Engineer: The target is UPF0102 protein DDZ66_07935, from Bacillota.

Target sequence: MNLGEQLAKEYLLGQGLQFVEANFRLRMGEIDLIMKDGETLVFVEVKYRTSERWGTSVEQVTGRKIQKIKRVAQGYLQGYFQDAPYVRFDVIGISPCGAGYRFNWVKGAFE

Starting binder: DDDLEEALLRIEDGLIIYKRMLALLEASASPSATAEQKVSKRQRRRAVRFRNSLRNAIVALAENGGDAEDVDRVYNELEGLQ

The two are predicted to dock like this:
Amino acid sequence: MNLGEQLAKEYLLGQGLQFVEANFRLRMGEIDLIMKDGETLVFVEVKYRTSERWGTSVEQVTGRKIQKIKRVAQGYLQGYFQDAPYVRFDVIGISPCGAGYRFNWVKGAFE
Amino acid sequence: DDDLEEALLRIEDGLIIYKRMLALLEASASPSATAEQKVSKRQRRRAVRFRNSLRNAIVALAENGGDAEDVDRVYNELEGLQ
Repeated sequence: MNLGEQLAKEYLLGQGLQFVEANFRLRMGEIDLIMKDGETLVFVEVKYRTSERWGTSVEQVTGRKIQKIKRVAQGYLQGYFQDAPYVRFDVIGISPCGAGYRFNWVKGAFE
Repeated sequence: DDDLEEALLRIEDGLIIYKRMLALLEASASPSATAEQKVSKRQRRRAVRFRNSLRNAIVALAENGGDAEDVDRVYNELEGLQ
């Protein structure tokens, strides 16, 4: 697990989410973090940035990347639940901020 | 051919997913299995149907001109898993 993923995991744990798995990989793509928020299974894309000058577009995920994440998540779900779980796709941006980090957590960033 | 490459990729990912299903089934059969590790009869049947769909996809890859070494590799891997 890289630094950005470790920071995101620790941040989300501090927000009350439960850790499920990191770096779930298929040949077609990967998911950085899988968390639980109550009964919701959350697939998290982590974006580590060196600058915040891009404004609101910093946490953007391309349409191609979105489709890859969705396909990998579908693969994960085939072996996870009997019933359809609630699922959510989040993006978390991380950037340096003084001696620490700034987190921009976008819940339900795409469907 | 891009279609054949995509079909092989899907089969390879399917094998990864099926191995994960088998690991969950094995864990559920353990005397020490927790309630969270239990798998239903429905999920067991899903795993069987998933294996069958993988076998059918491998046959289709062969019939559509997939590379013989690739077909043999994924076929043997699936047969080894049961």

Analyst: All structures and binding outcomes here are computed, not measured.

Engineer: Which way does predicted affinity move with Asp13→Glu in the binder?

Analyst: Sharply downward. Asp13, on the first helix, lies against the target's Leu26, Arg27 and Met28 and hydrogen-bonds to the backbone of the latter two. Glutamate yields no reliable complex. It keeps the charge, so its extra length probably spoils the fit.

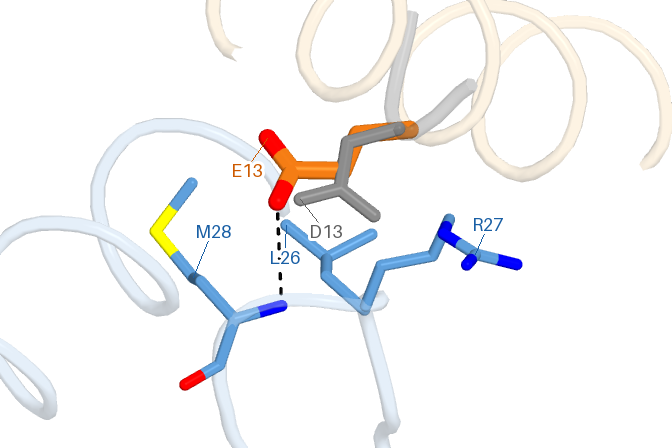
Asp13→Glu beside the target's Leu26, Arg27 and Met28, with the old side chain gray, the new one orange and target residues blue. These views use one predicted model apiece and draw its polar contacts as dashes; the text follows the consensus of the predictions, so the two can differ.

Engineer: Does modelled binding get worse or better with Arg20→Asn?

Analyst: Much worse, with no dependable placement of the binder. Arg20, also on the first helix, forms a salt bridge with the target's Glu21 and rests against its Phe24 and Tyr76. Asparagine lacks both the charge and the reach.

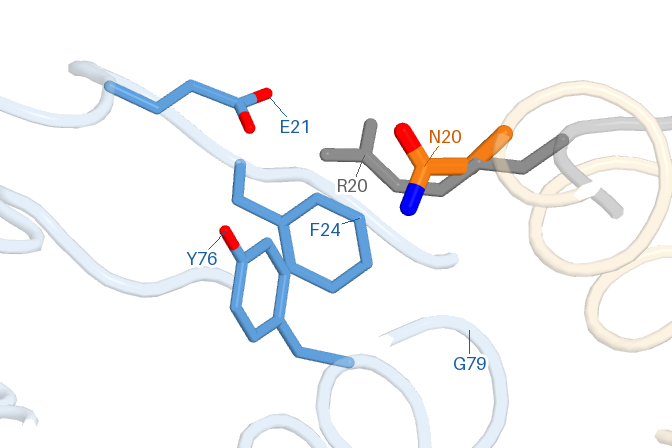
Arg20→Asn near the target's Glu21, Phe24 and Tyr76.

Engineer: Would Arg20→Tyr make a stronger or weaker predicted binder?

Analyst: Far weaker, again without a convincing complex. A ring might suit those aromatic neighbors, but it cannot replace the salt bridge, which suggests that charge matters here.

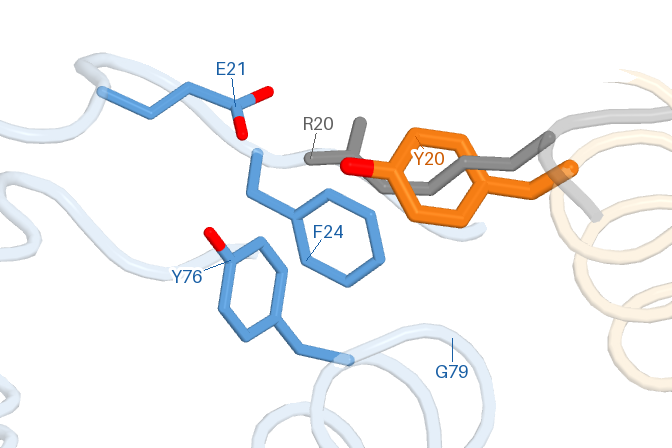
Arg20→Tyr near the target's Glu21, Phe24 and Tyr76.

Engineer: Say we make Arg10→Val and Gln43→Arg. Predicted gain, loss or no real change?

Analyst: No real change. Valine removes a positive charge near the target's Arg71 and makes no lasting contact. On the second helix, Arg43 still touches the target's Phe81 but trades glutamine's backbone hydrogen bond there for a salt bridge with Asp83. We keep the starting baseline.

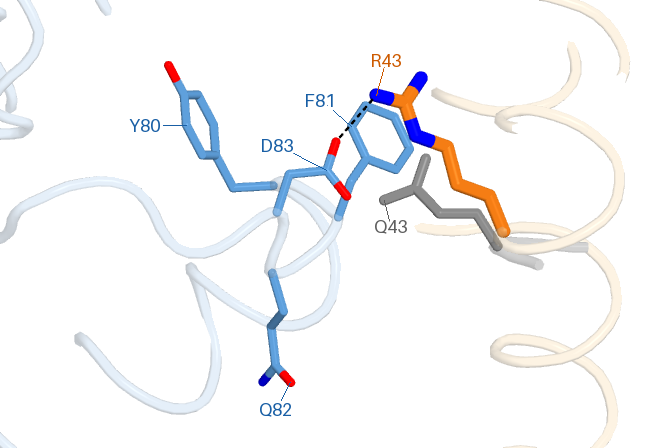
Gln43→Arg near the target's Phe81 and Asp83.

Engineer: Where does computed affinity go with Glu12→Arg, Arg20→Gly and Arg42→Ala?

Analyst: Steeply down, and the binding position becomes uncertain. Arg12 puts a like charge where glutamate paired with the target's Arg27, and Gly20 gives up the bridge to its Glu21. Arg42 had no persistent contact. Either charge loss could be responsible.

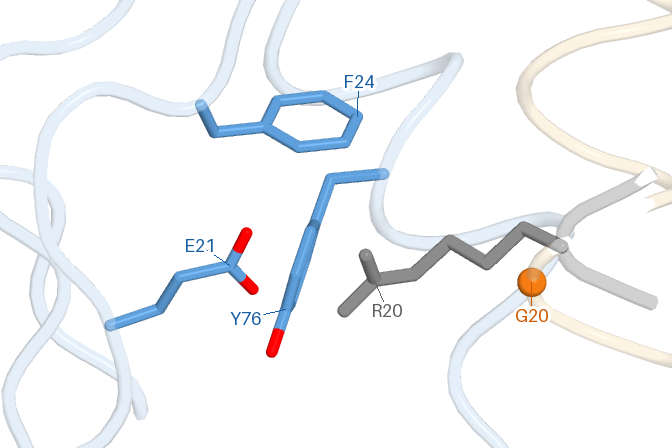
Arg20→Gly near the target's Glu21, Phe24 and Tyr76.

Engineer: Is Glu12→Gln expected to bind worse or better?

Analyst: Most likely neither. Glutamine stays against the target's Arg27, with a hydrogen bond replacing the salt bridge, while the binder's Arg46 gains a bond to the backbone of target Tyr80. A neutral polar group seems sufficient, but the baseline stays.

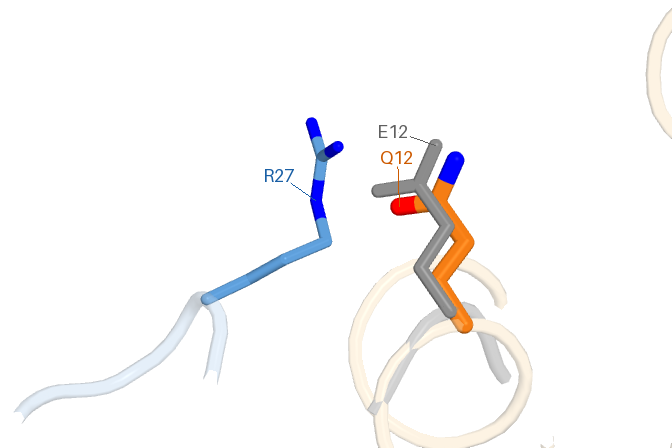
Glu12→Gln beside the target's Arg27.

Engineer: With Arg10→Asn and Ile17→Met, is the modelled binder stronger or weaker?

Analyst: Much weaker, with no trustworthy arrangement. Ile17 sits against the target's Leu26 and Gly75, where longer, flexible methionine may fit poorly. Position 10 tolerated valine earlier, so I suspect Met17, though neither edit is isolated.

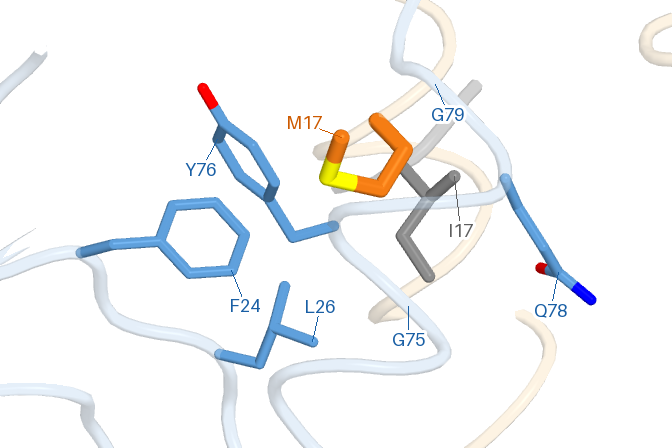
Ile17→Met near the target's Leu26 and Gly75.

Engineer: Suppose we make Phe50→Leu. Gain or loss in the prediction?

Analyst: No real change. Both side chains only graze the target's Gln78 from the second helix, so the ring appears dispensable. The binder's Gln43 loses its backbone hydrogen bond to target Phe81. The edit isn't kept.

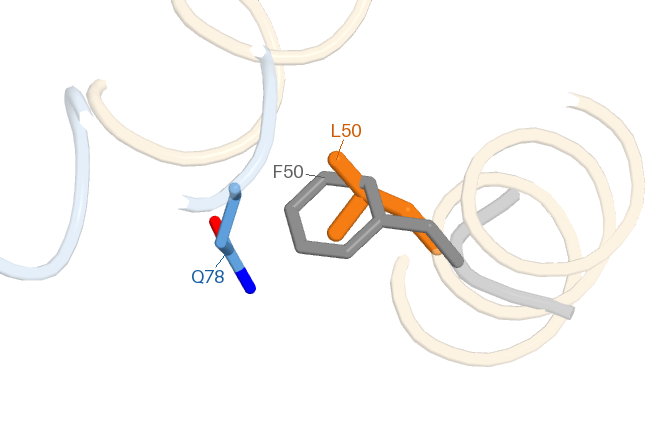
Phe50→Leu beside the target's Gln78.

Engineer: How does predicted affinity move with Leu9→Ile and Arg20→Lys?

Analyst: It stays put, as does the baseline. Ile9 retains the target's Arg27 but loses Met28. Lys20 loses the target's Phe24 while keeping Tyr76 and the salt bridge to Glu21. That supports a long, positive side chain as the main need at 20.

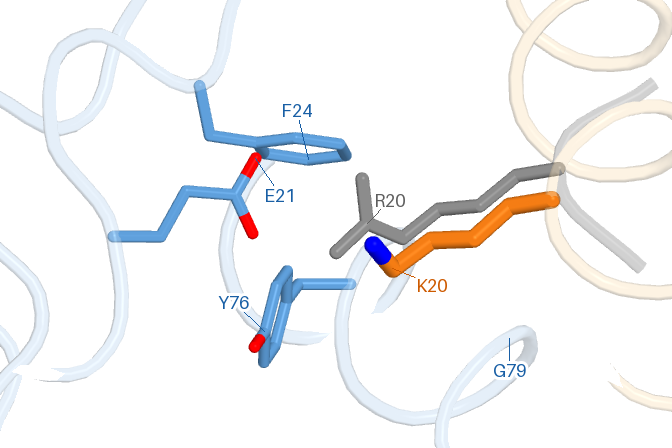
Arg20→Lys near the target's Glu21, Phe24 and Tyr76.

Engineer: Do Asp13→Thr, Ile16→Trp and Ile17→Val make computed binding worse or better?

Analyst: Far worse, and no credible complex emerges. All three original residues touch the target's Leu26. Threonine removes the carboxylate, tryptophan adds bulk and valine shortens a contact, so blame cannot be assigned to one.

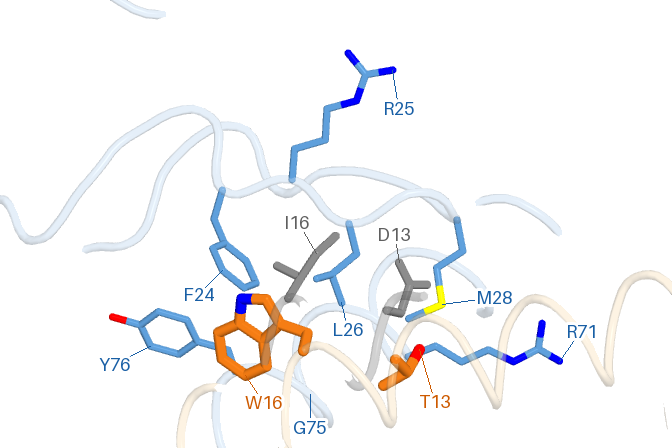
Asp13→Thr and Ile16→Trp near the target's Leu26 and Met28.

Engineer: Would you expect a stronger or weaker binder from Leu9→Ile, Glu36→Ser and Gln43→Phe?

Analyst: Stronger, in the prediction, and this becomes the baseline. Phe43 gives up a backbone hydrogen bond but spreads across the target's Gly79, Tyr80 and Phe81. Ser36, in a loop, newly brushes Phe81, and Ile9 holds Arg27 without Met28. The binder's Arg20 leaves target Tyr76. Covering the aromatic loop may help, though the edits share the credit.

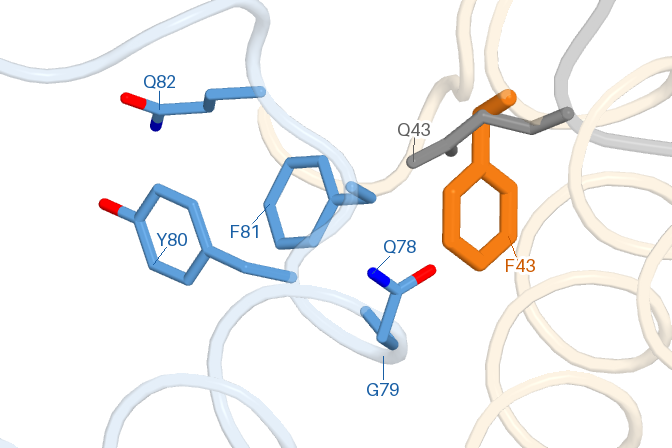
Gln43→Phe near the target's Gly79, Tyr80 and Phe81.

Engineer: Say we make Arg46→Ala. Modelled gain or loss?

Analyst: Loss. From the second helix, Arg46 hydrogen-bonds to the target's backbone at Leu77, Gln78 and Tyr80. Alanine can neither reach nor donate those bonds, which probably explains the drop, even though the binder's Arg20 regains target Tyr76.

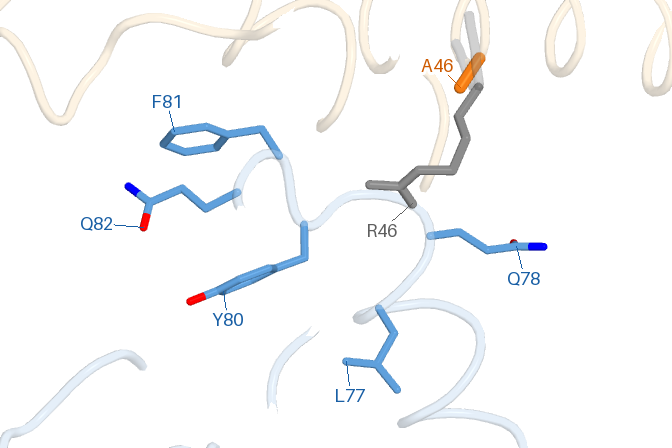
Arg46→Ala near the target's Leu77, Gln78 and Tyr80.

Engineer: Which way do Tyr18→Leu and Phe43→Arg take predicted affinity?

Analyst: Neither way, so the baseline stands. Position 18 stays out of the interface. Arg43 loses the target's Gly79 and Tyr80 but touches Phe81 and bonds to its backbone. The binder's Met21 and Leu25 also reach Phe81, and Arg20 regains target Tyr76, perhaps compensating. A ring at 43 looks optional.

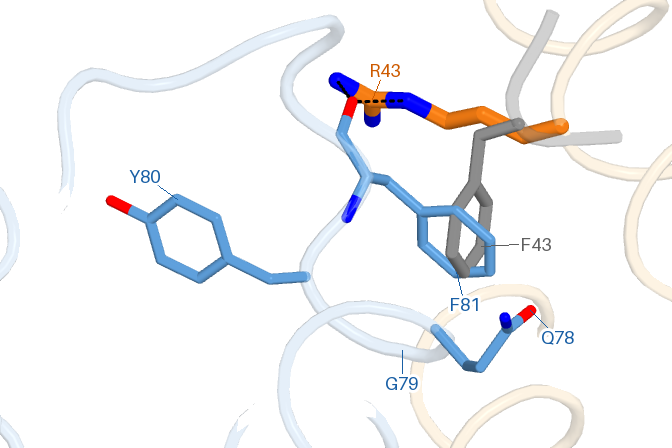
Phe43→Arg near the target's Gly79, Tyr80 and Phe81.

Engineer: Is modelled binding worse or better with Met21→Tyr?

Analyst: Much worse. Methionine, on the first helix, only skims the target's Gln78 and Gly79. Tyrosine presses against Gln78 and bonds to its backbone, while the binder's Arg20 regains target Tyr76. These added contacts don't explain the decline.

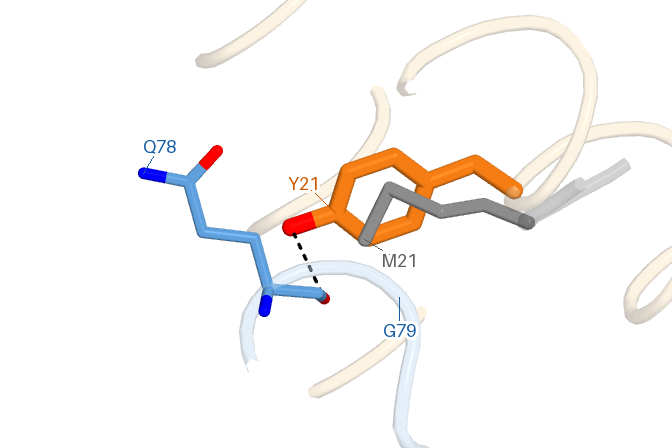
Met21→Tyr beside the target's Gln78 and Gly79.

Engineer: With Asp13→Gln, Arg20→His and Phe50→Ser, is the computed binder stronger or weaker?

Analyst: Far weaker, with no well-defined complex. Gln13 is too long to mimic aspartate, His20 is a poor partner for the target's Glu21, and Ser50 offers less surface to its Gln78. Earlier single edits make 13 and 20 the likelier causes.

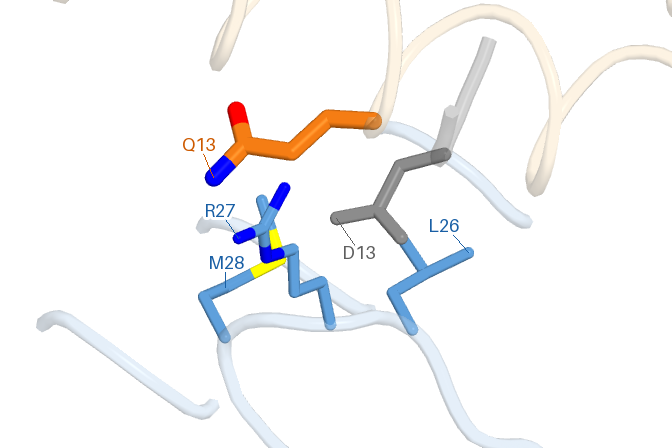
Asp13→Gln beside the target's Leu26, Arg27 and Met28.

Engineer: Suppose we make Ile17→Ser. Predicted gain or loss?

Analyst: A large loss. Isoleucine nestles among the target's Leu26, Gly75 and Gln78, whereas serine offers just a hydrogen bond to the Gly75 backbone. That apparently cannot replace a snug hydrophobic fit.

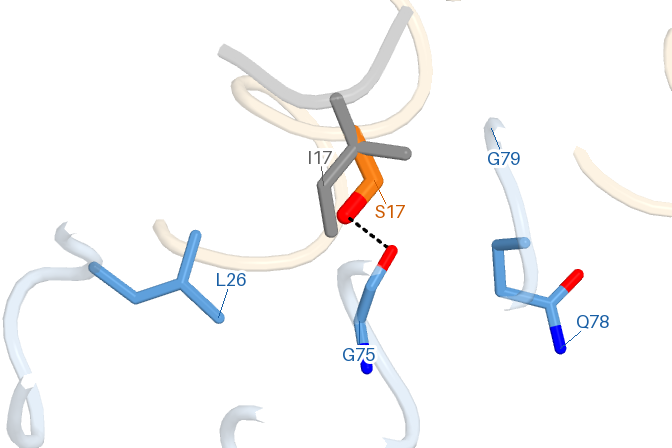
Ile17→Ser near the target's Leu26, Gly75 and Gln78.

Engineer: Where does modelled affinity go with Arg20→Asn, Lys38→Gln and Phe50→Tyr?

Analyst: Downward. This time Asn20 finds the target's Tyr80 and bonds to the Gly79 backbone, but its Glu21 and Phe24 contacts are gone. Position 38, previously unengaged, gains a backbone hydrogen bond with target Gln82, and Tyr50 loosens against Gln78. The missing salt bridge is a plausible cause.

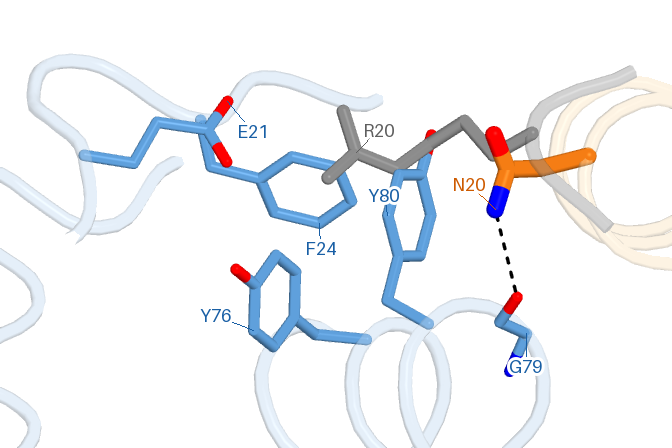
Arg20→Asn near the target's Glu21, Phe24, Gly79 and Tyr80.

Engineer: Does Val39→Ile make predicted binding worse or better?

Analyst: Better, most likely, and it joins the baseline. Although larger, this second-helix side chain touches the target's Phe81 more lightly than valine did. The binder's Arg46 gains a salt bridge with target Asp83, so the benefit may be indirect.

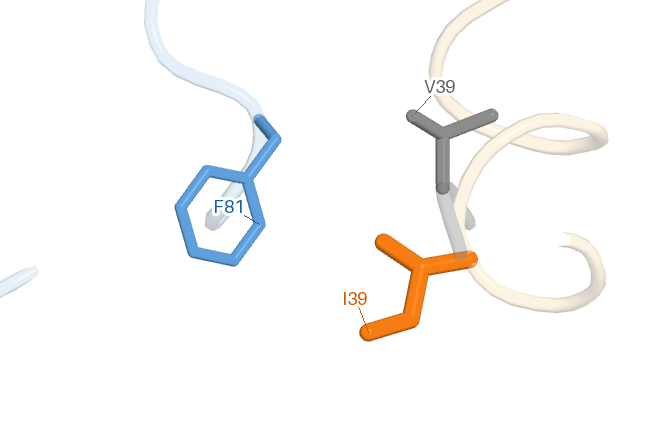
Val39→Ile beside the target's Phe81.

Engineer: Would Ser40→Ala and Phe50→Leu give a stronger or weaker modelled binder?

Analyst: Stronger, and both are kept. Ala40 meets the target's Phe81, where serine had no regular contact, and Leu50 maintains contact with Gln78. The binder's Ser28 also reaches Phe81, and its Met21 settles against Gly79, though Arg46 loses its bonds to target Leu77 and Gln78. Leu50 alone was neutral on an earlier baseline, which hints at Ala40 without isolating it.

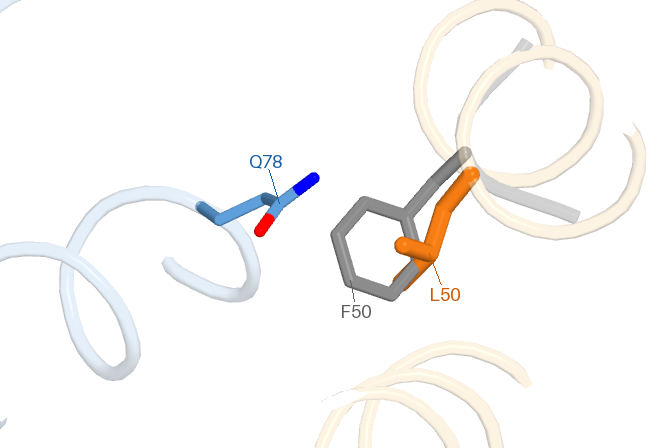
Phe50→Leu beside the target's Gln78.

Engineer: Which design is best overall?

Analyst: This last baseline, carrying Leu9→Ile, Glu36→Ser, Val39→Ile, Ser40→Ala, Gln43→Phe and Phe50→Leu. It is predicted to bind far better than the start, with a confidently modelled interface.

Final binder: DDDLEEALIRIEDGLIIYKRMLALLEASASPSATASQKIAKRFRRRAVRLRNSLRNAIVALAENGGDAEDVDRVYNELEGLQ

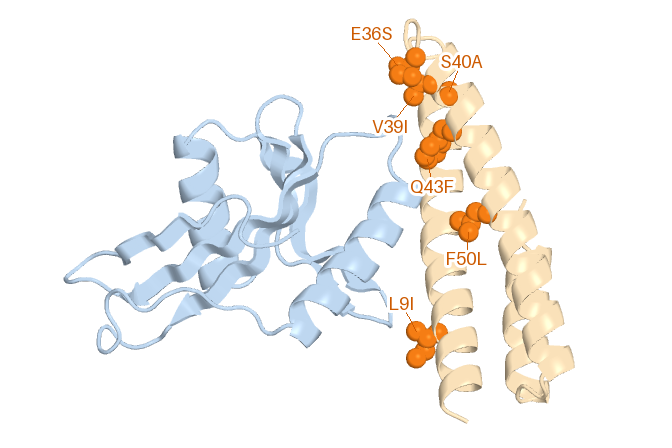
The final complex, with the target pale blue, the binder pale orange and side chains that differ from the start as orange spheres.

Engineer: What does this target want from a binder?

Analyst: On the binder's first helix, the predictions favor short, acidic Asp13 for the target's backbone at Arg27 and Met28, hydrophobic Ile17 against its Leu26 and Gly75, and arginine or lysine at 20 for its Glu21. Position 12 accepts glutamate or glutamine beside target Arg27.

On the second helix, they favor Arg46, which reaches the target's Tyr80 backbone and shares Asp83 with the binder's Arg42. Nonpolar Ile39, Ala40 and Phe43 surround target Phe81, though arginine also serves at 43, and leucine suffices at 50.

They disfavor lengthening Asp13, serine at 17, removing the charge at 20, tyrosine at 21 and trimming Arg46 to alanine. In these models, a new hydrogen bond is no guarantee of improvement, especially when it replaces a hydrophobic fit or a salt bridge.